# A minibinder for an Rrf2 family protein

A histidine sits on a loop of the target, beside a helical stretch rich in acidic and nonpolar side chains. The target is an Rrf2 family protein from Eubacteriales, possibly one domain of it, and its partner is an 89-residue minibinder. All structures and binding effects here are computed, not measured.

Target: MRISTRGKNAIKLMLDLATYNHGEPVRLKDIAKRQNISEKYLEQIVAVLHKAALVKSIRGAHGGYVLNQMPEKYTVGQILKAVEGDMSPTDCVGENGTLCENKATCVSYRLWEKLDKAINDVLEGITLADMLEWQDELLVDQYVI

Starting binder: SKFIMREVLEIFDDVIEETKADGNEFGASAVERMKRTVQRLMERKGISEDDYPNRAMMKLLDVLLDRGGEALLKYPKLRALYEDVEASQ

Predicted starting complex, target first:
Amino acid sequence: MRISTRGKNAIKLMLDLATYNHGEPVRLKDIAKRQNISEKYLEQIVAVLHKAALVKSIRGAHGGYVLNQMPEKYTVGQILKAVEGDMSPTDCVGENGTLCENKATCVSYRLWEKLDKAINDVLEGITLADMLEWQDELLVDQYVI
Amino acid sequence: SKFIMREVLEIFDDVIEETKADGNEFGASAVERMKRTVQRLMERKGISEDDYPNRAMMKLLDVLLDRGGEALLKYPKLRALYEDVEASQ
């Protein structure tokens, strides 16, 4: 299993929306500039996120994109699965876990089950809001409260 | 500053309630996240609830307004905190 550039940039796009969408749509041009990602590539990613109903487009001169929900409602897994699909470590587990002929007697299946669980626990346990908090901590960590 | 950190956290709690009562979900979420961030920084840096805020509080409040909107200053307790910290610069 490997997170692609598409997956990494989808996370960056969603985090940028959460950072700057405090009542106003965010333009892809501005995301592209801030994140140093081509606007054309972001258009491809946002189309997938829009189709998955993770973002909403706002038309007009002051248009752009906004989140559909508060950042607390988005898990990292939800975002990554929308753009990467199945995040399973092997064919034996996850949505495609029906491919192993000897699953019932395969000792290594238990290993893959544990790995799949660990991956899903991370992906479903971390929200976009958690990532915003990490970002804000970095901004102020060099300061004493 | 006339507020100790315990009072700062209490102000955040009051503002969370006020924003929710106004239906300002975006603002409420931003204040909730800021409160958790402040608490984690206090724990990591060994800062007591009885300590006064230092100069970093101005930066934290600026981040809060950037994330949750400047309209958050309409809430009296948050405005009072912001003005107190600003005057302490």
């Amino acid at each position: 299993m490997r997170i692609s550039t598409r997956g990494k940039n989808a996370i960056k796009l969603m985090l940028d929306l959460a950072t700057y969408n405090h009542g106003e749509p965010v333009r892809l041009k501005d995301i592209a500039k801030r994140q140093n990602i081509s606007e054309k590539y972001l258009e491809q990613i946002v189309a997938v996120l829009h189709k998955a109903a993770l973002v909403k487009s706002i038309r007009g001169a002051h248009g752009g994109y906004v989140l559909n929900q508060m950042p607390e409602k988005y898990t990292v897994g939800q975002i990554l699965k929308a753009v990467e699909g199945d995040m399973s470590p092997t064919d034996c587990v996850g949505e495609n876990g029906t491919l192993c002929e000897n699953k019932a007697t395969c000792v290594s299946y238990r290993l893959w089950e544990k790995l799949d669980k660990a991956i899903n626990d991370v992906l479903e346990g971390i929200t976009l809001a958690d990532m915003l908090e990490w970002q804000d901590e970095l901004l102020v960590d060099q300061y004493v409260i | 500053s006339k507020f100790i950190m315990r009072e700062v956290l209490e102000i955040f709690d009051d503002v969370i309630e006020e924003t929710k009562a106004d239906g300002n979900e975006f603002g409420a979420s931003a204040v909730e996240r800021m409160k958790r961030t402040v608490q984690r920084l206090m724990e990591r840096k060994g800062i007591s609830e009885d300590d006064y805020p230092n100069r970093a509080m101005m930066k934290l409040l600026d981040v809060l307004l950037d994330r949750g909107g400047e309209a958050l200053l309409k809430y009296p307790k948050l405005r009072a905190l912001y003005e107190d910290v600003e005057a302490s610069q």

At the start, the binder's second helix runs from the target's H22 and M70 to its acidic E133, E137 and D141, with the third helix alongside. Each mutant is built on the best design so far, the incumbent, and compared with it.

## E17->A

The binder's E17, in the first helix, has no steady target contact. Does E17->A weaken the predicted interaction?

Result: No, it is essentially unaffected. The mutant has no reliable pose, however, so this says little about the position. The starting design remains the incumbent.

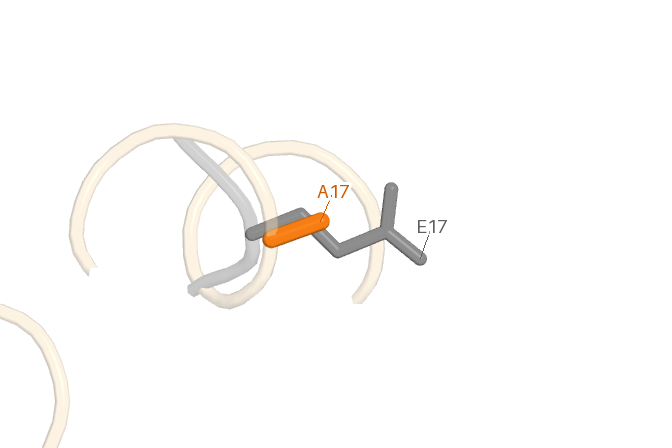
E17->A, with no target residue near enough to draw; close-ups show old side chains gray, new ones orange and target residues blue. Dashes in these pictures mark polar contacts in a single prediction; only those that persist from model to model count as bonds in the text.

## M5->E and F26->D

The binder's M5, in the first helix, makes no lasting contact, while F26, in the second, rests against the target's N21, H22 and M70. Is M5->E with F26->D a predicted gain, a loss, or neutral?

Result: A loss, with no dependable pose. Trading a ring for a short carboxylate plausibly costs packing, but M5->E may share the blame.

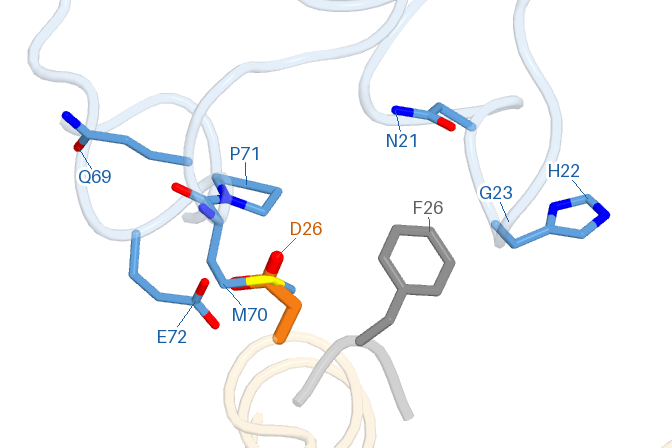
F26->D laid onto the earlier pose, near target N21, H22 and M70.

## R33->F and R44->F

Both arginines lie on the binder's second helix. R33 forms a salt bridge with the target's E72 and packs against A129 and L132; R44 pairs with E137 and D141. How does R33->F with R44->F stack up against the incumbent?

Result: Behind it in predicted binding, and the placement is uncertain. Phenylalanine cannot pair with acids, though neither replacement is isolated here.

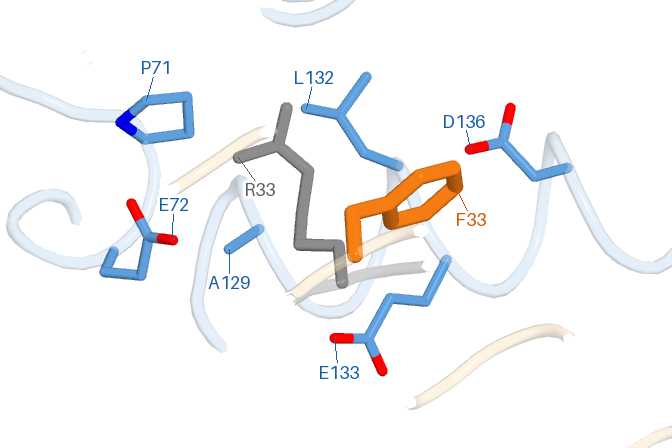
R33->F laid onto the earlier pose, near target E72, L132 and E133.

## R33->T

Now only the binder's R33 changes, the residue spanning the target's E72 and L132. How does R33->T compare in predicted affinity?

Result: It falls short, and no pose is convincing. Threonine is short and uncharged, so it probably supplies neither the salt bridge nor arginine's long packing surface.

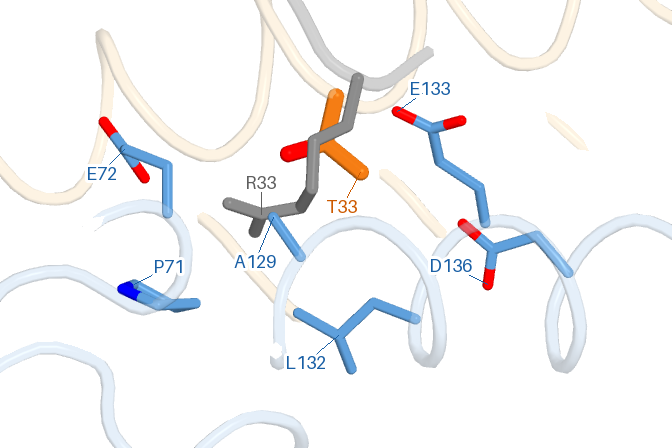
R33->T near target E72, A129 and L132.

## R33->M and R44->Y

The binder's R33 and R44 pair with the target's E72 and E137/D141, respectively. Would R33->M with R44->Y hurt the binder's grip?

Result: No, binding is predicted to hold steady, although the pose is doubtful. Methionine may preserve some of arginine's packing, which would make the charge negotiable. The incumbent stays.

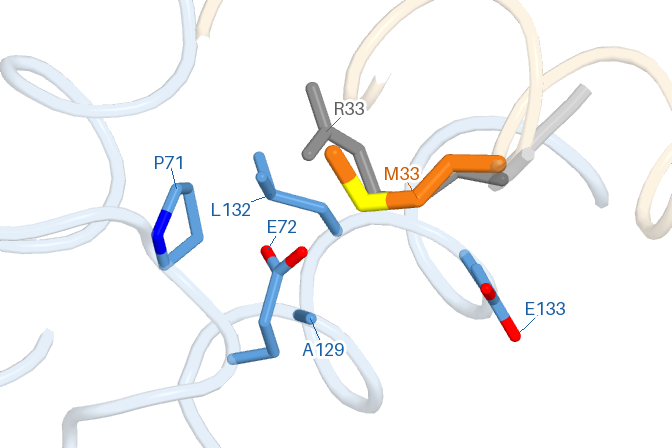
R33->M near target E72, A129 and L132.

## S29->F and R33->I

The binder's S29, a turn before R33, hydrogen-bonds to the target's E72, which is also R33's partner. Is S29->F with R33->I deleterious?

Result: No, it is predicted to be neutral, and is not kept. F29 covers the target's M70, P71, A129 and L132, and I33 touches E133. Binder K45 loses its salt bridge to target D141, and binder R67 its packing on target T19. New nonpolar contact may offset the lost polar ones.

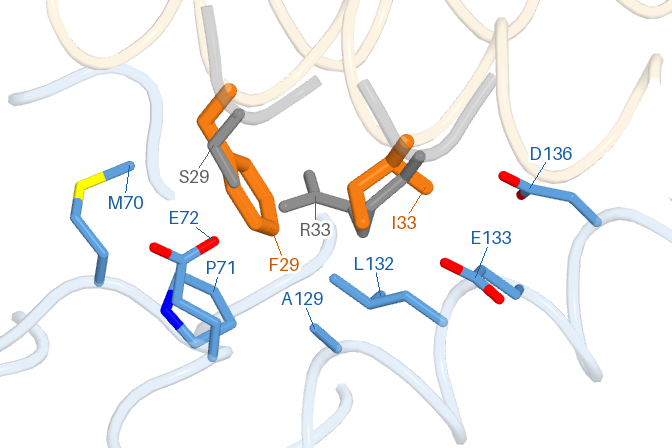
S29->F and R33->I near target M70, P71, L132 and E133.

## R33->K and V38->I

The binder's R33 pairs with the target's E72, while V38, on the same helix, has no steady contact. Does R33->K with V38->I weaken the interaction?

Result: Yes, the prediction is weaker, with no trustworthy pose. Keeping a positive charge does not suffice here, though the bulkier isoleucine could be responsible.

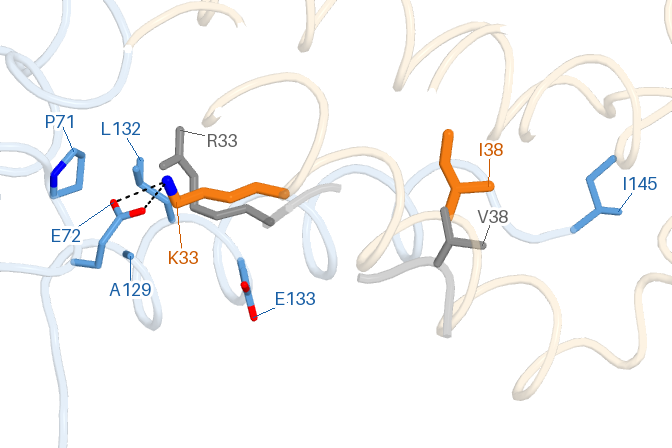
R33->K and V38->I, with target E72, L132 and I145.

## R44->N

The binder's R44 bridges to the target's E137 and D141. Is R44->N a predicted gain, a loss, or neutral?

Result: Neutral, so the incumbent stands. N44 makes no steady contact, while binder R40 gains packing on target E137. R44's salt bridges seem dispensable in this pose, perhaps because they are exposed to water.

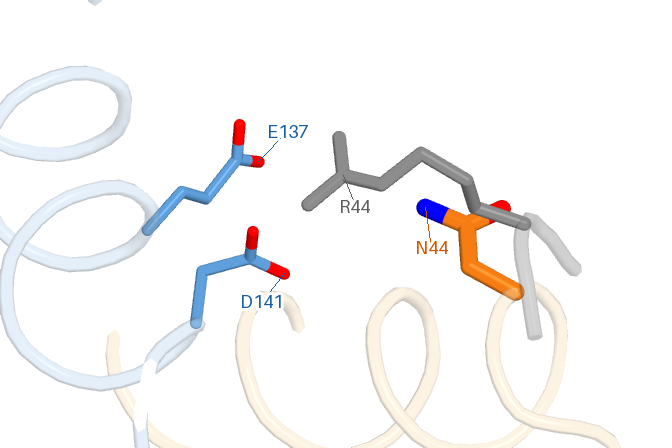
R44->N near target E137 and D141.

## S29->A and R55->K

The binder's S29 hydrogen-bonds to the target's E72; R55, in the third helix, has no stable partner. How does S29->A with R55->K stack up?

Result: Roughly level in the prediction, and not adopted. A29 only grazes the target's M70 and E72, and K55 grazes V144. Binder F26 and R67 lose packing on target N21 and T19, respectively, and binder E32 no longer sits near the like-charged E72. The serine's hydrogen bond appears inessential.

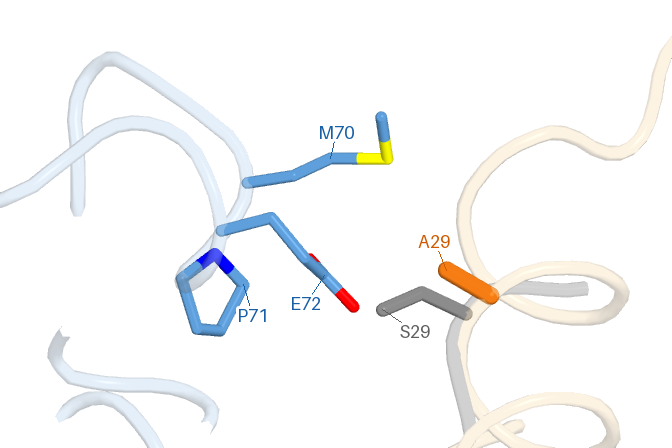
S29->A near target M70, P71 and E72.

## R33->E

The binder's R33 pairs with the target's E72 and leans on A129 and L132. How does R33->E compare in predicted affinity?

Result: It falls short, without a settled pose. A carboxylate near the target's E72 and E133 would probably be repelled.

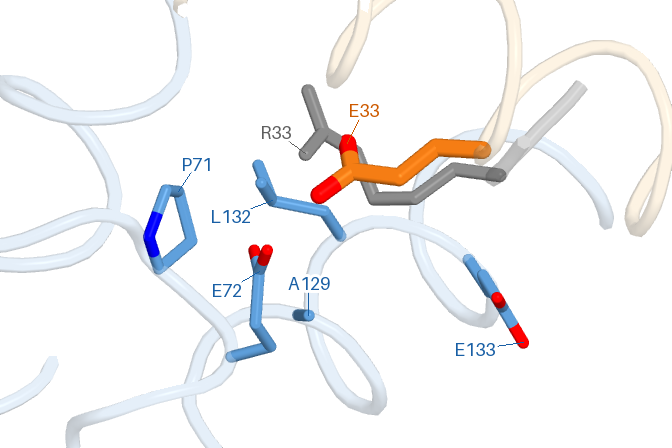
R33->E near target E72, L132 and E133.

## F26->M

The binder's F26 lies against the target's N21, H22 and M70. Would F26->M hurt the grip?

Result: No, predicted binding holds steady, and F26 stays. M26 keeps contact with the target's H22 and M70 but not N21. Binder R33 slips off target L132, and binder E32 leaves target E72. Nonpolar bulk seems to matter more here than a ring.

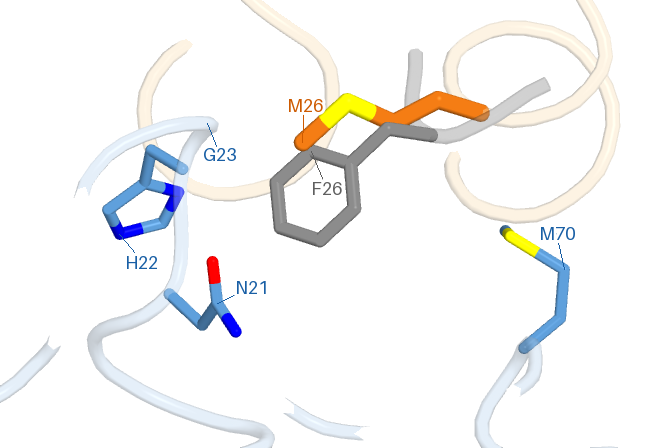
F26->M near target N21, H22 and M70.

## G68->A

The binder's G68, in the third helix, just brushes the target's H22. Is G68->A deleterious?

Result: No, it is predicted to be strongly advantageous, and becomes the incumbent. The pose shifts, and A68 makes a backbone hydrogen bond to H22. Binder N24 now bonds to H22's backbone, and binder F26 trades target N21 for L67 and Q69. Binder S29 loses its bond to target E72, and binder E32 moves clear of that acid. Alanine favors a helix more than glycine does, so it may steady the backbone facing the histidine.

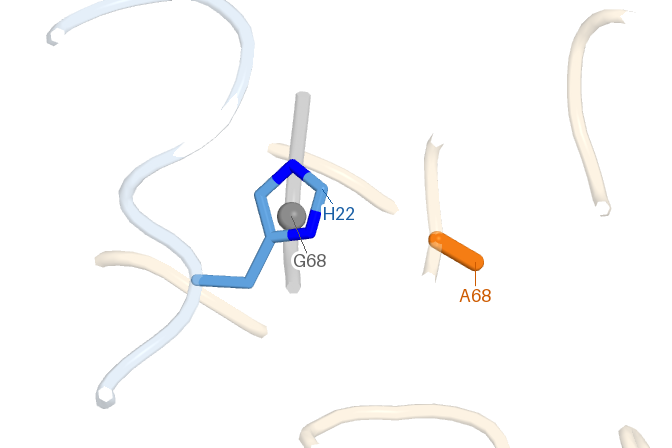
G68->A beside target H22, with the earlier binder laid onto the mutant's pose.

## E18->A

The binder's E18, in the first helix, has no steady target contact. Does E18->A weaken the interaction?

Result: No, the prediction is essentially unchanged, as is the incumbent. The alanine makes no steady contact either, as suits a position outside the interface.

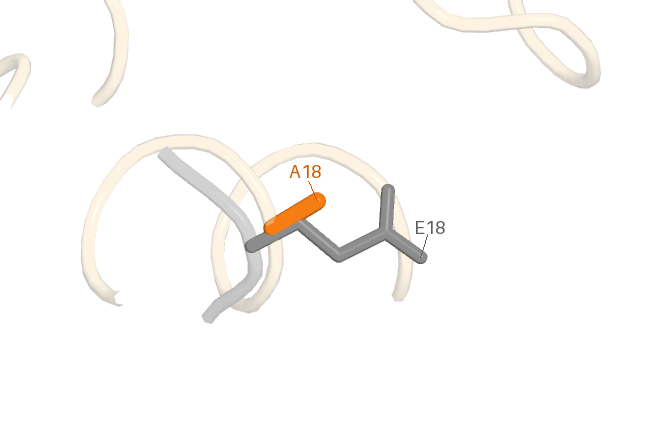
E18->A, with no target residue near enough to draw.

## N24->L and S29->W

The binder's loop residue N24 hydrogen-bonds to the target's H22 backbone, and S29 now only skims M70. Is N24->L with S29->W a predicted gain, a loss, or neutral?

Result: Neutral, and not carried forward. L24 packs against the target's H22, and W29 against M70, P71 and L132. Binder R33 leaves the backbone of target A18 for Q135 and D136. The added packing may simply balance the lost backbone bonds.

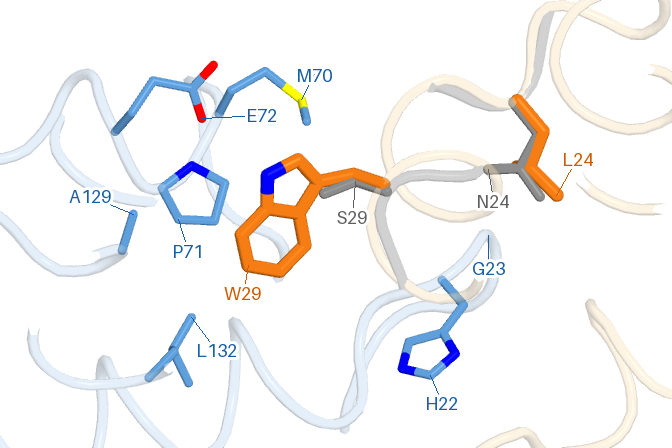
N24->L and S29->W near target H22, M70, P71 and L132.

## I4->T

The binder's I4 sits in a loop with no lasting target contact. How does I4->T stack up?

Result: Roughly level in predicted binding, so I4 stays. Threonine also makes no steady contact, which probably explains the indifference.

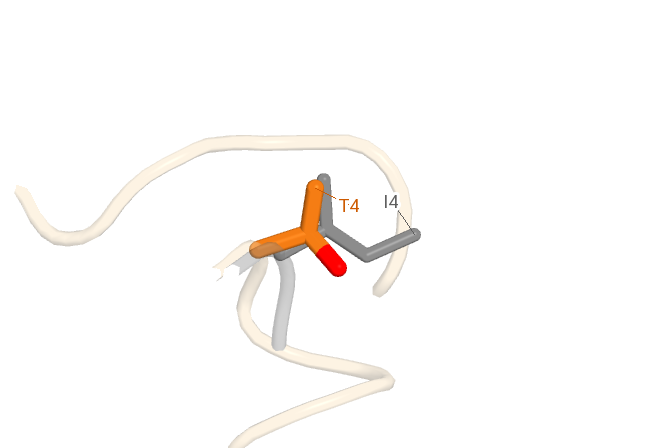
I4->T, with no target residue near enough to draw.

## A56->S and L60->M

On the binder's third helix, A56 touches the target's Y143, and L60 touches L139 and Y143. How does A56->S with L60->M compare in predicted affinity?

Result: It outperforms the incumbent and takes its place. S56 keeps its packing and adds a hydrogen bond to the target's Y143 backbone, while M60 extends its contact to V140. Binder L41 and L64 gain packing on target V144 and L139, respectively. A small hydroxyl and a flexible nonpolar chain plausibly fit this helix more closely, but the credit belongs to the pair.

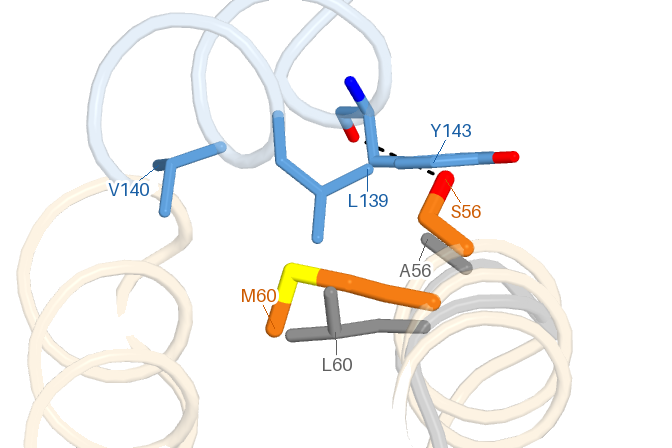
A56->S and L60->M near target L139, V140 and Y143.

## R67->F

The binder's R67, in the third helix, packs against the target's Y20 and forms a salt bridge with D136. Would R67->F hurt the grip?

Result: Yes, it is predicted to weaken binding, and is dropped. F67 still meets Y20 and makes a backbone bond to H22, but the salt bridge disappears. So do the bonds from binder T37 to target D136 and from binder A68 to target H22. Leaving D136 without these partners is a likely cost.

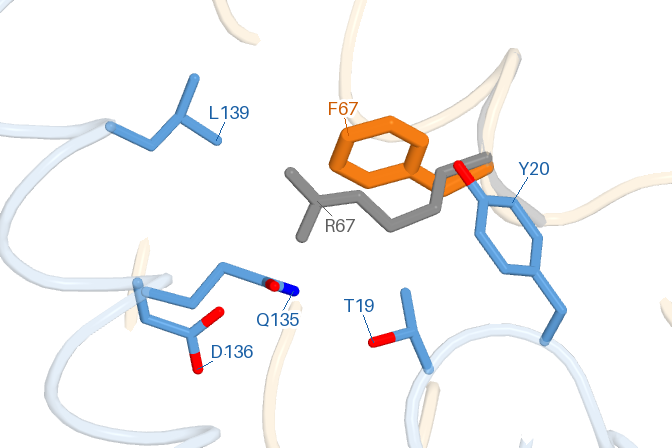
R67->F near target Y20, Q135 and D136.

## R33->Y and K59->L

The binder's R33 now hydrogen-bonds to the target's A18 backbone and packs against L132. Its K59, in the third helix, rests on target Y143. Is R33->Y with K59->L deleterious?

Result: Yes, severely so in the prediction. Y33 keeps L132 but loses the backbone bond, L59 still touches Y143, and binder R40 gains packing on target V140. The missing bond may matter, but the contacts hardly explain so large a drop, and neither replacement is isolated.

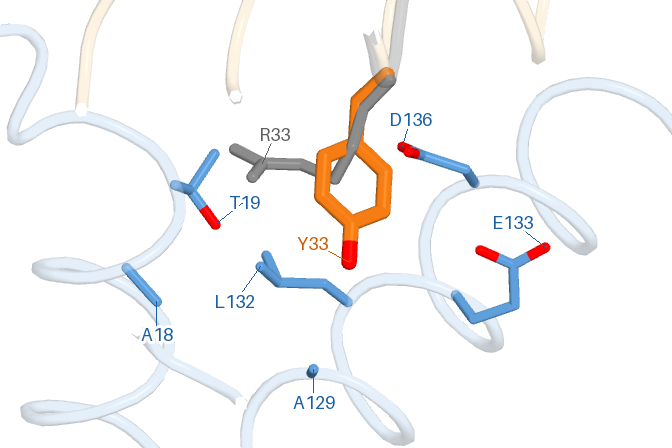
R33->Y near target A18, L132 and D136.

## What this target wants

The best design carries G68->A, A56->S and L60->M. It is predicted to bind far better than the start, with a confidently modelled interface.

Final binder: SKFIMREVLEIFDDVIEETKADGNEFGASAVERMKRTVQRLMERKGISEDDYPNRSMMKMLDVLLDRAGEALLKYPKLRALYEDVEASQ

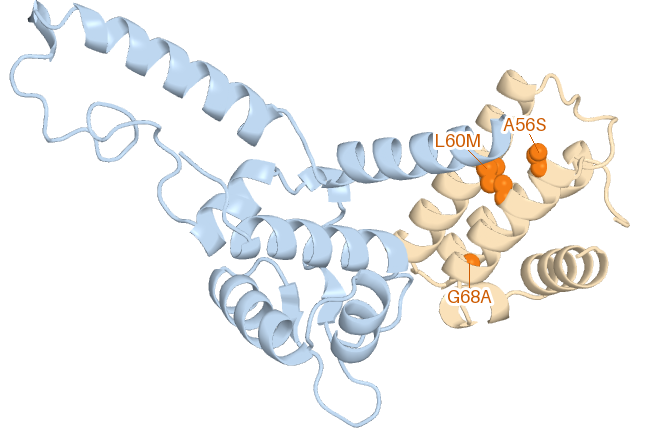
The final complex, target pale blue and binder pale orange, with side chains that differ from the start as orange spheres.

Around the target's H22, the predictions favor alanine over glycine at binder position 68, with nonpolar bulk, phenylalanine or methionine, at 26. Along the target's L139, V140, Y143 and V144, they favor nonpolar packing from binder L41, M60, V63 and L64, with serine at 56 bonding to the backbone.

They also favor arginine at binder position 67, facing target D136, and at 33, where no mutant improves on it and only those with methionine or isoleucine, each alongside another replacement, draw level. Binder positions 4, 18, 29 and 44 look tolerant in the designs where they change. The predictions argue against threonine or glutamate at 33, phenylalanine at 67 and, less certainly, aspartate at 26 or an aromatic ring at 33.